# Reshaping an antibody against an RNA recognition motif

The surface this antibody covers is a beta sheet and its neighboring loops, where exposed phenylalanines lie among lysines. It belongs to the RRM domain of Multiple RNA-binding domain-containing protein 1 from Kluyveromyces lactis.

Target sequence: VSIFIKNLNFSTTSQQLTEKFKPFNGFVVAQVKTKPDPKQPGKTLSMGFGFAEFKTKEQANAVISAMEGTILDGHKLQLKLSHR

Starting antibody Fv: VH: QVQLPESGPRLVKPSETLSLTCSVSGESISSNEYIWTWIRQHPGKGLEWIGNILANGDTDYSPSLKTRLTISIDTSKNQFYLRLNSATAADTAVYYCARIDKELVSPSYVHLIIDVWGQGTTVTVSS VL: DIVMTQSPLSLPVTPGEPASISCRSSQSHVHSDGKIYVDWYLQKPGQSPQLLIYLTSNRASGVPDRFSGSGSGTYFTLKISRVEAEDVGVYYCMQDSENIITFGQGTKVEIK

Folding the sequences together gives this model.
């Protein structure tokens, strides 16, 4: 079950997301969505959002309840379940 | 509550630069929640996507316009801009700025949804 | 390069009757899940476009349930179960792939 993570600072990394969400039961993976930087070959740019996967919907909902609206790198996180 | 009025010259001469401003009100464009976009509608034709911009200035452009196109953003003014160089009569259209929201479909796909549109401004390219 | 082709381009209707608009993609899969998702927009006379349907079949907030979307592969349909006078305007299908947005040509629905 995927949680959509919106309003990330462009500097926030997948490692930072992992450290924030890993302590919760059922954690599988977290990633910031990126694209290739057209101005710097071999580099990537954050798209300002990402996701975190959990084993069950109940676990994902508990994470949303705990983390919605918390601050990461100065940005207020917005969390919702994916459209699956 | 969110409004996206477009502004700029309504008449542009051929070969000159078409320039428009979208002034966002009711929310901050420095938020990374949304993508900001330009779309146009040709007389007697349909909608054509022009390009997108994020709050950090990162852009994606329509392949057909890419060589003439610059989209930029000024978060301190809550505005984003369209510049289209070397205008021709084919660029005559109603121009919309709009807001794009996102929905996560799967870890590999985020779907783009155009959820708020400006009122549109007509630009005519004519001598 | 994905092309979205709508049919018909002009659709005269009588209020109370059903209407159907099709949208065909030139490609059958553009995402890692192997699917194309289509959104539908309505532009009423003198207005900006507004979202009707997203992700092929989901109605946007405030959209009446007489509107429905369906489809898979390369073929997508918007249906209006009972057309009302307020439903006149131009209907556009839309897809996004690799951060490229493509619209269909539009279908003009008008009272005959």
């Amino acid at each position: 079950v995927s949680i959509f993570i919106k309003n990330l600072n462009f500097s926030t990394t997948s490692q930072q997301l992992t450290e924030k969400f890993k302590p919760f039961n059922g954690f599988v993976v977290a990633q910031v969505k990126t694209k290739p930087d057209p101005k710097q070959p071999g580099k990537t740019l954050s798209m300002g959002f990402g996701f975190a996967e959990f084993k069950t919907k109940e676990q994902a909902n508990a994470v949303i309840s705990a983390m919605e609206g918390t601050i990461l790198d100065g940005h207020k996180l917005q969390l919702k379940l994916s459209h699956r | 509550q969110v409004q996206l009025p477009e502004s700029g010259p309504r008449l542009v001469k051929p070969s000159e630069t078409l320039s428009l401003t979208c002034s966002v009100s009711g929310e901050s464009i420095s938020s990374n929640e949304y993508i900001w976009t330009w779309i146009r509608q040709h007389p007697g034709k349909g909608l054509e996507w022009i390009g997108n911009i994020l709050a950090n200035g990162d852009t994606d452009y329509s392949p057909s316009l890419k060589t003439r196109l610059t989209i930029s953003i000024d978060t301190s003014k809550n505005q984003f801009y369209l510049r289209l160089n070397s205008a021709t009569a084919a660029d005559t259209a109603v121009y919309y700025c709009a807001r794009i929201d996102k929905e996560l479909v799967s870890p590999s796909y985020v779907h783009l949804i155009i959820d708020v549109w400006g009122q549109g401004t007509t630009v005519t390219v004519s001598s | 390069d994905i092309v979205m082709t709508q049919s018909p381009l002009s659709l005269p209707v009588t209020p109370g009757e059903p209407a159907s608009i099709s949208c065909r993609s030139s490609q059958s899969h553009v995402h890692s899940d192997g699917k194309i998702y289509v959104d539908w927009y309505l532009q009423k006379p003198g207005q900006s476009p507004q979202l009707l349907i997203y992700l092929t079949s989901n109605r946007a907030s405030g959209v009446p349930d007489r509107f429905s979307g369906s489809g898979s592969g390369t073929y997508f349909t918007l249906k209006i179960s009972r057309v009302e006078a307020e439903d006149v305007g131009v209907y556009y299908c839309m897809q996004d792939s690799e951060n490229i947005i493509t619209f269909g040509q539009g279908t003009k629905v008008e009272i005959k």

Residues are numbered sequentially along each chain, without an antibody numbering scheme. Every structure and binding outcome here comes from computation, not measurement. Each mutant is built on, and compared with, the best design so far, called the parent.

## CDR-H2, CDR-H1 and their neighbors

The heavy-chain Asp58Tyr mutant's predicted grip on the target is tighter than before. In CDR-H2, aspartate forms a salt bridge with target Lys35, whereas tyrosine packs against Lys35, Pro38, Leu45 and Met47. Heavy-chain Asn56 also gains a hydrogen bond to the target's Ser46 backbone. Covering this largely nonpolar patch apparently outweighs losing the salt bridges from heavy-chain Asp58 and Asp60. This mutant becomes the parent.

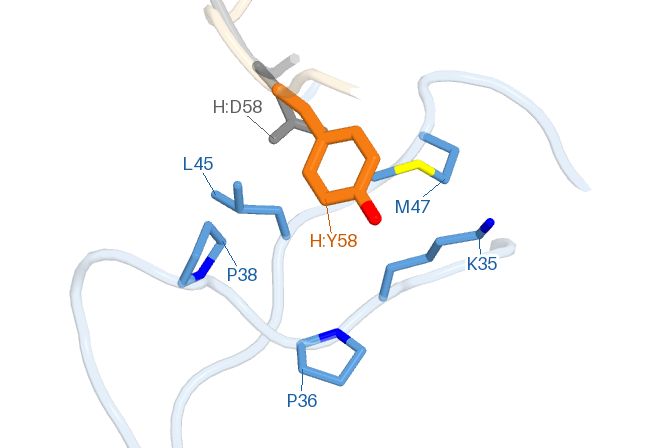
Heavy-chain Asp58Tyr beside target Lys35, Pro38, Leu45 and Met47, with the old side chain gray, the new one orange and target residues blue. Each close-up shows one of several predicted models, with close polar atoms joined by dashes; the text follows the consensus of the predictions, so the two can differ.

Predicted affinity after heavy-chain Asn56Ile, Tyr58Thr and Leu104Phe stands far below the parent's. Isoleucine cannot make the side-chain hydrogen bond to target Ser46, and the short threonine misses target Pro38 and Met47. In CDR-H3, phenylalanine adds contacts with target Ser2 and Phe51, but the combination is dropped.

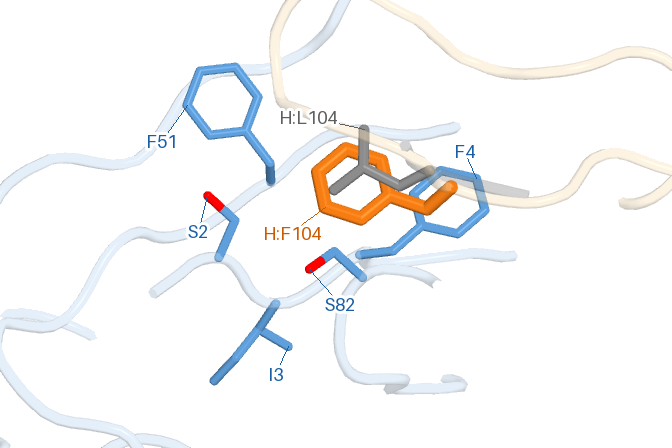
Heavy-chain Leu104Phe with target Ser2, Phe4, Phe51 and Ser82.

Binding after heavy-chain Asn32Ser and Glu33Val is tentatively predicted to improve. In CDR-H1, serine gives up target Asn7, keeps Phe10 and the Leu8 backbone, and adds a hydrogen bond to the Gly48 backbone. Valine trades a hydrogen bond with target Gln78 for packing on Asn7, while heavy-chain Lys102 gains a backbone hydrogen bond to target Lys6. Smaller side chains may let the loop settle closer. Both are carried forward.

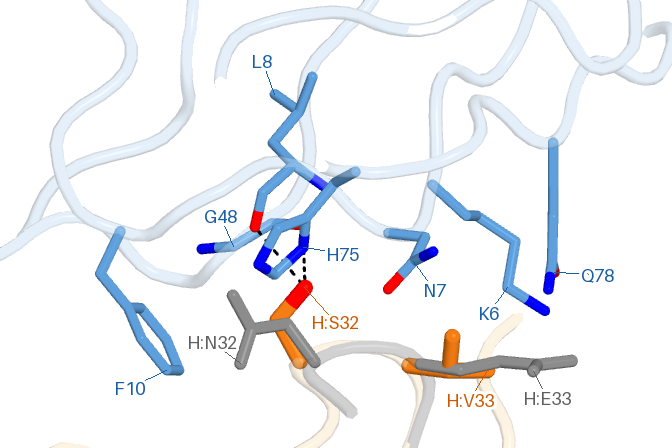
Heavy-chain Asn32Ser and Glu33Val near target Asn7, Leu8, Phe10, Gly48 and Gln78.

Following heavy-chain Ser32Gly, Ala55Glu and Val105Thr, the antibody is predicted to bind much more weakly. Glycine has no hydroxyl and loses all of serine's steady contacts. Glutamate brings a charge against target Phe10, where alanine packed, while position 105 stays peripheral. Either of the first two changes could be costly, and the parent stays.

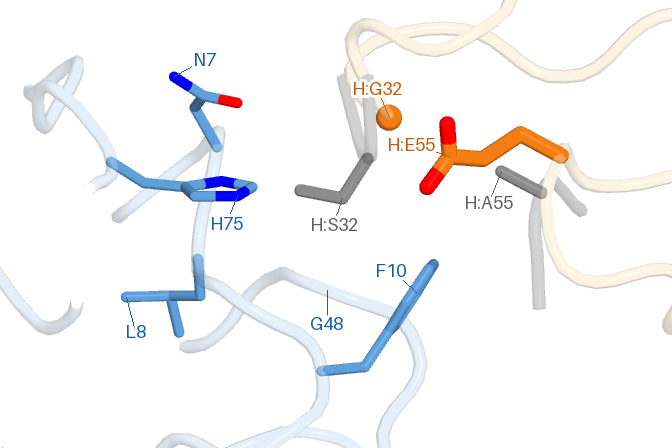
Heavy-chain Ser32Gly and Ala55Glu near target Leu8, Phe10 and Gly48.

With heavy-chain Ser30Arg and Tyr58Arg and light-chain Tyr37Phe, the modelled grip is far looser. In the parent, heavy-chain Ser30 only grazes target Phe10, and light-chain Tyr37 only grazes His83. The mutant cannot be placed reliably, so its contacts are unknown. Arginine replacing the well-packed tyrosine beside target Lys35 might suffer charge repulsion.

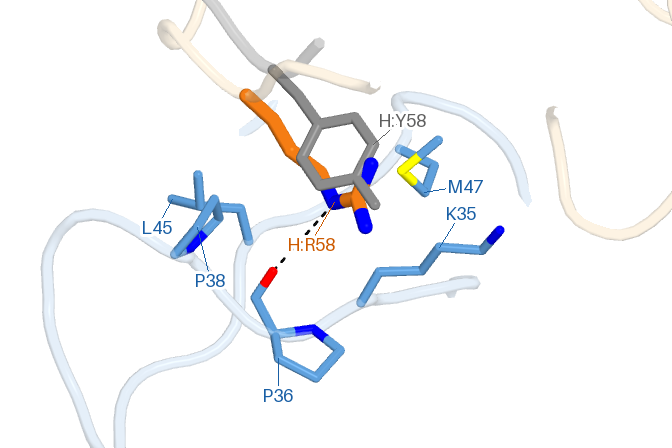
Heavy-chain Tyr58Arg with target Lys35, Pro38, Leu45 and Met47.

## The sheet face and its rim

Computed affinity after heavy-chain Asn56Tyr, Lys102Tyr and Pro107Tyr falls far below the parent's. Tyr56 keeps its hold on target Phe10 and Ser46 and adds Leu45. In CDR-H3, Tyr102 still packs on target Phe4 and Phe49 but loses the backbone hydrogen bond to Lys6, and Tyr107 meets Phe51 as proline did. These modest changes do not explain so large a drop.

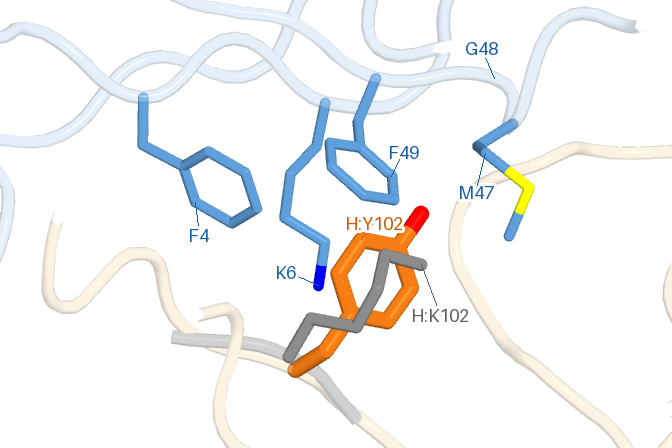
Heavy-chain Lys102Tyr with target Phe4, Lys6 and Phe49.

Binding after the heavy-chain reversion Tyr58Asp is tentatively predicted to decline. The salt bridges to target Lys35 return, but packing on Leu45 and Met47 disappears, as does the bond from heavy-chain Asn56 to target Ser46. This single substitution supports the inference that broad packing serves this site better than charge pairing. Tyrosine stays.

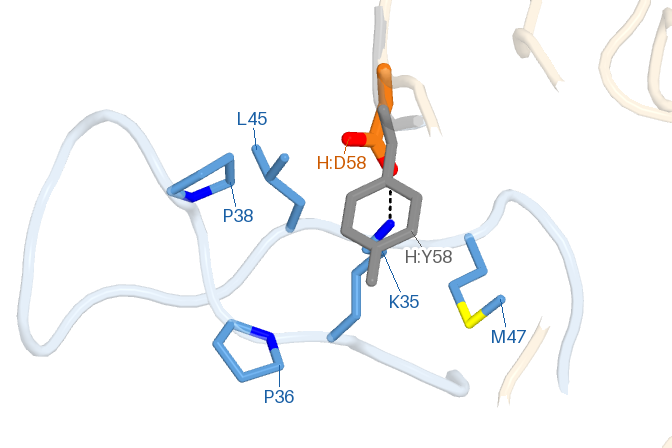
Heavy-chain Tyr58Asp with target Lys35, Leu45 and Met47.

Following heavy-chain Tyr58Ser and Pro107Asp, the antibody is expected to bind far more weakly. Serine hydrogen-bonds to target Lys35 but leaves the nonpolar patch uncovered. Aspartate gives up proline's packing on target Phe51 and sits near Glu53, where like charges probably repel. Heavy-chain Ser32 also loses its hydrogen bonds.

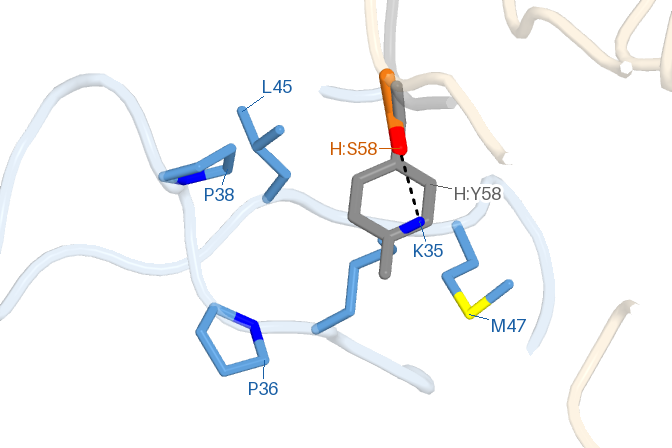
Heavy-chain Tyr58Ser with target Lys35, Leu45 and Met47.

With heavy-chain Ala55Thr and Leu104Phe and light-chain Tyr54Ile, the predicted grip is much looser. Threonine largely loses alanine's contact with target Phe10, and the backbone bond from heavy-chain Lys102 to target Lys6 goes. Phenylalanine again reaches target Ser2 and Phe51, so extra contacts are no guarantee of a better score. The light-chain framework position has no steady contact either way.

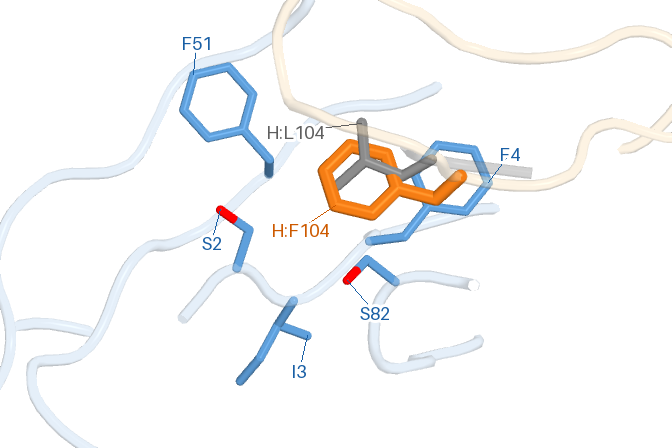
Heavy-chain Leu104Phe against target Ser2, Phe4, Phe51 and Ser82.

## The loops around target Phe10 and Met47

Predicted affinity after heavy-chain Ser32Asn and Tyr58Asn stands well below the parent's. Asn32 regains target Asn7 but loses Gly48. Asn58 touches target Lys35 and Leu45 without reaching Met47, and heavy-chain Asn56 releases target Ser46. Both substitutions thus loosen contact with the same target loop, which may explain the large cost.

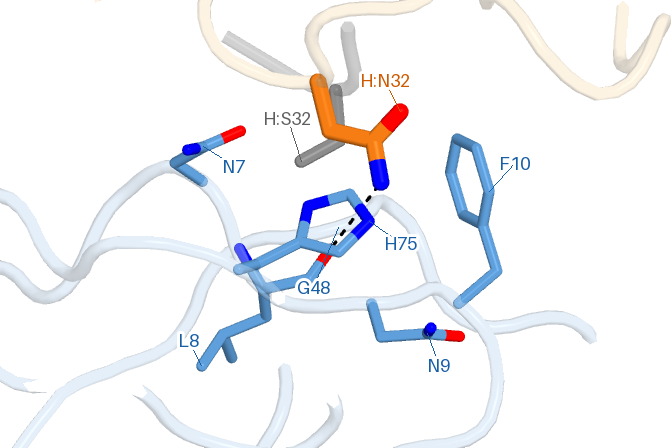
Heavy-chain Ser32Asn with target Asn7, Leu8, Phe10 and Gly48.

For heavy-chain Asn56Ile alone, the tentative prediction is reduced binding. Isoleucine keeps target Phe10 and adds Leu45, but forfeits the hydrogen bond to the Ser46 backbone. Even among nonpolar neighbors, a backbone group may need a polar partner more than it needs extra packing. Asparagine stays.

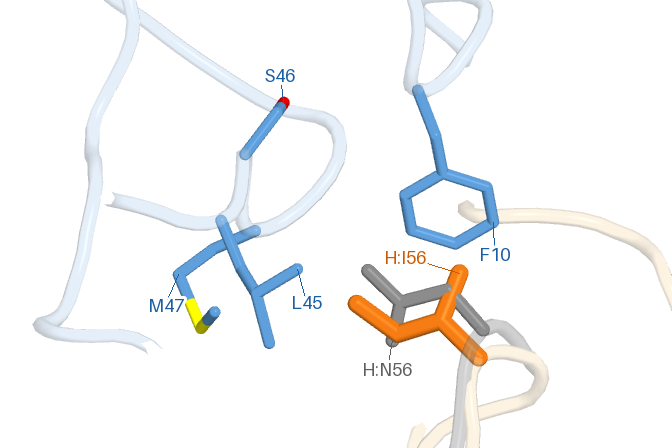
Heavy-chain Asn56Ile with target Phe10, Leu45 and Ser46.

## CDR-H3 and the surrounding contacts

Following heavy-chain Leu54Phe, Glu103Asp and Leu104Met, the antibody is predicted to bind more strongly. Phe54 packs on target Met47 as leucine did, and the shorter Asp103 retains the salt bridge to Lys80. Met104 keeps target Phe4, Ser82 and the backbone bond with His83 while adding Phe51. Nearby, heavy-chain Pro107 gains target Ser2, and heavy-chain Val110 gains target Phe4. Flexible methionine may help the loop fit the sheet, though no substitution can be credited alone. All three enter the parent.

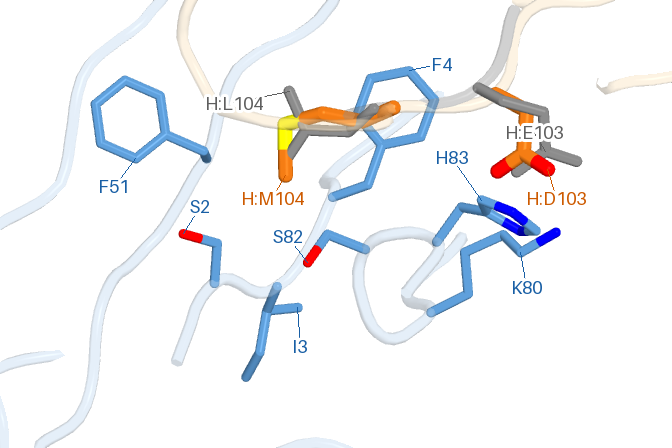
Heavy-chain Leu104Met and Glu103Asp with target Phe4, Phe51, Lys80, Ser82 and His83.

With heavy-chain Ser31Thr, Asn56Val and Pro107Asn, the computed grip is far looser. No trustworthy structure emerges, so only the parent offers clues. Its Ser31 scarcely meets target Asn7, but valine cannot replace Asn56's side-chain bond to target Ser46, and removing Pro107 may relax a loop that rests on target Ser2 and Phe51.

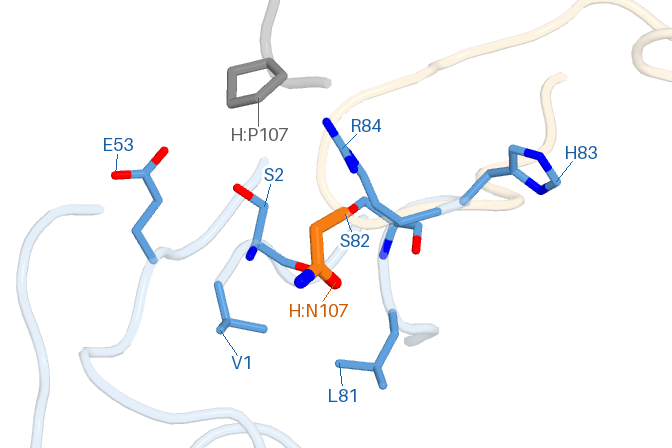
Heavy-chain Pro107Asn, laid onto the parent's pose, near target Ser2, Glu53 and His83.

Expected affinity after heavy-chain Ser30Met and Tyr58Gln and light-chain Tyr37Thr stands below the parent's. Glutamine keeps target Lys35 and Leu45 and takes over the Ser46 backbone bond from heavy-chain Asn56, but misses target Pro38 and Met47. Met30 finds no steady partner, and light-chain Thr37 loses the packing on target His83 seen in this parent. Lost ring contacts are a plausible cause.

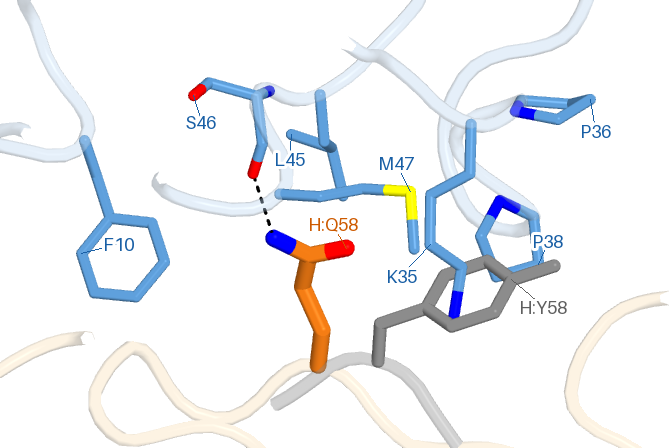
Heavy-chain Tyr58Gln with target Lys35, Pro38, Leu45, Ser46 and Met47.

Binding after heavy-chain Pro107Thr and light-chain Asn99Glu is tentatively predicted to be about unchanged. Threonine keeps target Phe51 and exchanges Ser2 for Glu53. In CDR-L3, glutamate turns a glancing contact with target Lys35 into a salt bridge. The effects may cancel, or both may be small, and neither substitution is kept.

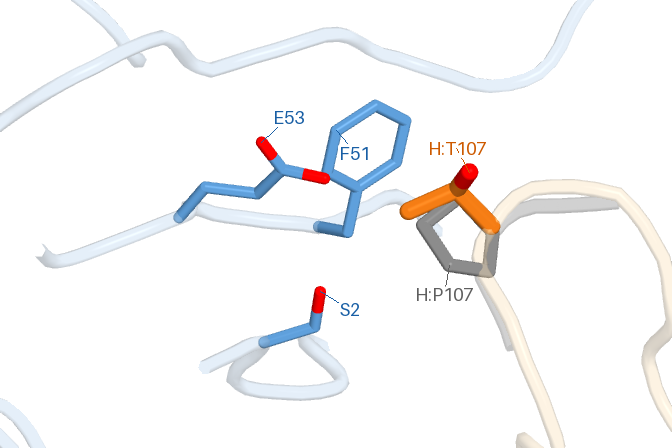
Heavy-chain Pro107Thr with target Ser2, Phe51 and Glu53.

Following heavy-chain Asp101Trp and Val105Glu, the antibody is modelled to bind much more weakly. Tryptophan removes the salt bridge to target Lys6 and hardly touches it, and the backbone bond from heavy-chain Lys102 to that lysine also goes. Glu105, like valine, only brushes the target's C-terminal end. Leaving Lys6 unpaired is the likelier cause.

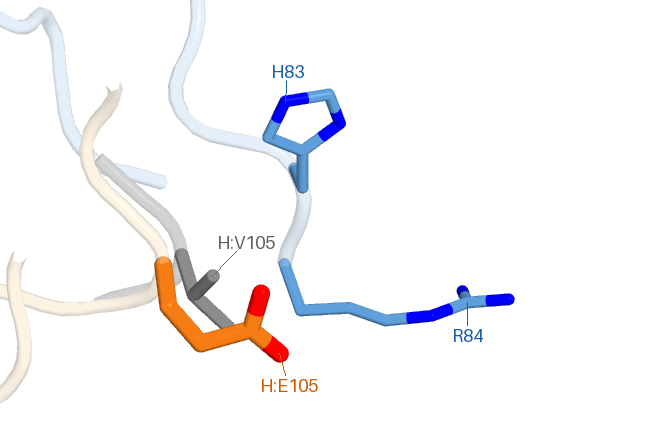
Heavy-chain Val105Glu near target His83 and Arg84.

## Returning to CDR-H1 and CDR-H2

The heavy-chain Val33Ile mutant's predicted grip is about as tight as before. The extra carbon reaches target Gln78 while packing on Asn7 persists. Added nonpolar contact with a polar residue seems worth little here, and valine stays.

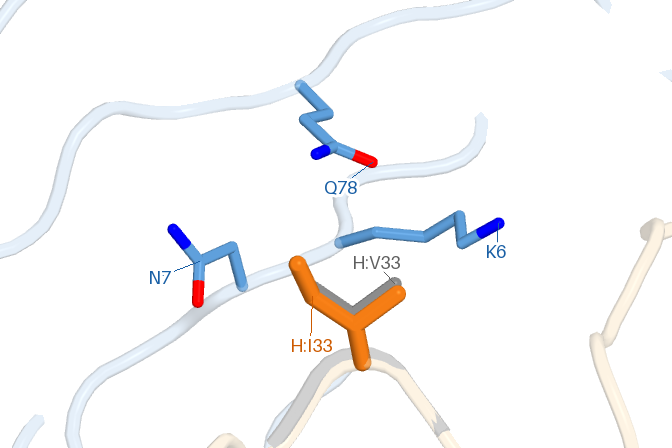
Heavy-chain Val33Ile with target Lys6, Asn7 and Gln78.

Predicted affinity after heavy-chain Asn56Val and Tyr58Leu stands far below the parent's. The model cannot settle on a placement, so new contacts are unknown. Valine lacks the polar group that bonds to target Ser46, and leucine probably cannot match tyrosine's spread from target Lys35 to Met47. The parent stays.

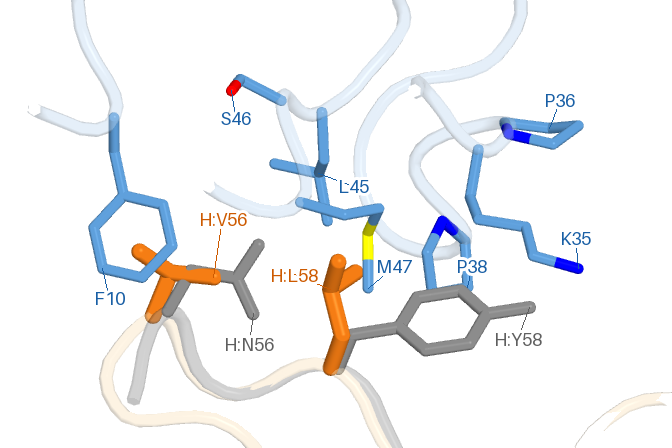
Heavy-chain Tyr58Leu and Asn56Val, laid onto the parent's pose, near target Phe10, Lys35, Leu45, Ser46 and Met47.

## What the surface asks of a binder

The best design carries heavy-chain Asn32Ser, Glu33Val, Leu54Phe, Asp58Tyr, Glu103Asp and Leu104Met, with the light chain unchanged. It is predicted to bind far better than the starting antibody, and its interface is modelled with confidence.

Final sequence: VH: QVQLPESGPRLVKPSETLSLTCSVSGESISSSVYIWTWIRQHPGKGLEWIGNIFANGYTDYSPSLKTRLTISIDTSKNQFYLRLNSATAADTAVYYCARIDKDMVSPSYVHLIIDVWGQGTTVTVSS VL: DIVMTQSPLSLPVTPGEPASISCRSSQSHVHSDGKIYVDWYLQKPGQSPQLLIYLTSNRASGVPDRFSGSGSGTYFTLKISRVEAEDVGVYYCMQDSENIITFGQGTKVEIK

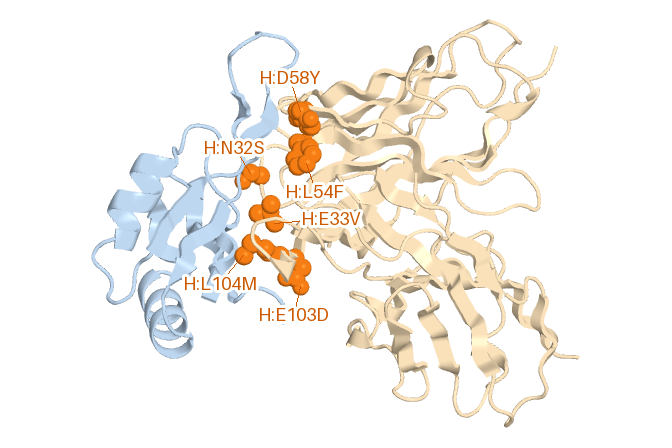
The final complex, with the target pale blue, the antibody pale orange and side chains that differ from the start as orange spheres.

The predictions favor an interface carried by the heavy chain. The clearest preferences, each tested alone, are Tyr58 spread over target Lys35, Pro38, Leu45 and Met47, and Asn56, rather than isoleucine, facing the target's Ser46 backbone. Evidence from combinations favors small heavy-chain residues around target Phe10: Ser32 to bond with the backbone, and Ala55 to pack on the ring. Valine or isoleucine suits heavy-chain position 33.

On the sheet, the favored design covers target Phe4, Phe49 and Phe51 with heavy-chain Lys102, Met104, Pro107 and Val110, and pairs target Lys6 and Lys80 with heavy-chain Asp101 and Asp103. Light-chain Tyr37 and Leu55 rest on target His83.

The predictions argue against trading the ring of heavy-chain Tyr58 for a smaller or charged side chain, or putting a branched aliphatic residue at position 56. Less certainly, they discourage an acid beside target Glu53, an unpaired target Lys6, and added aromatic bulk in CDR-H3.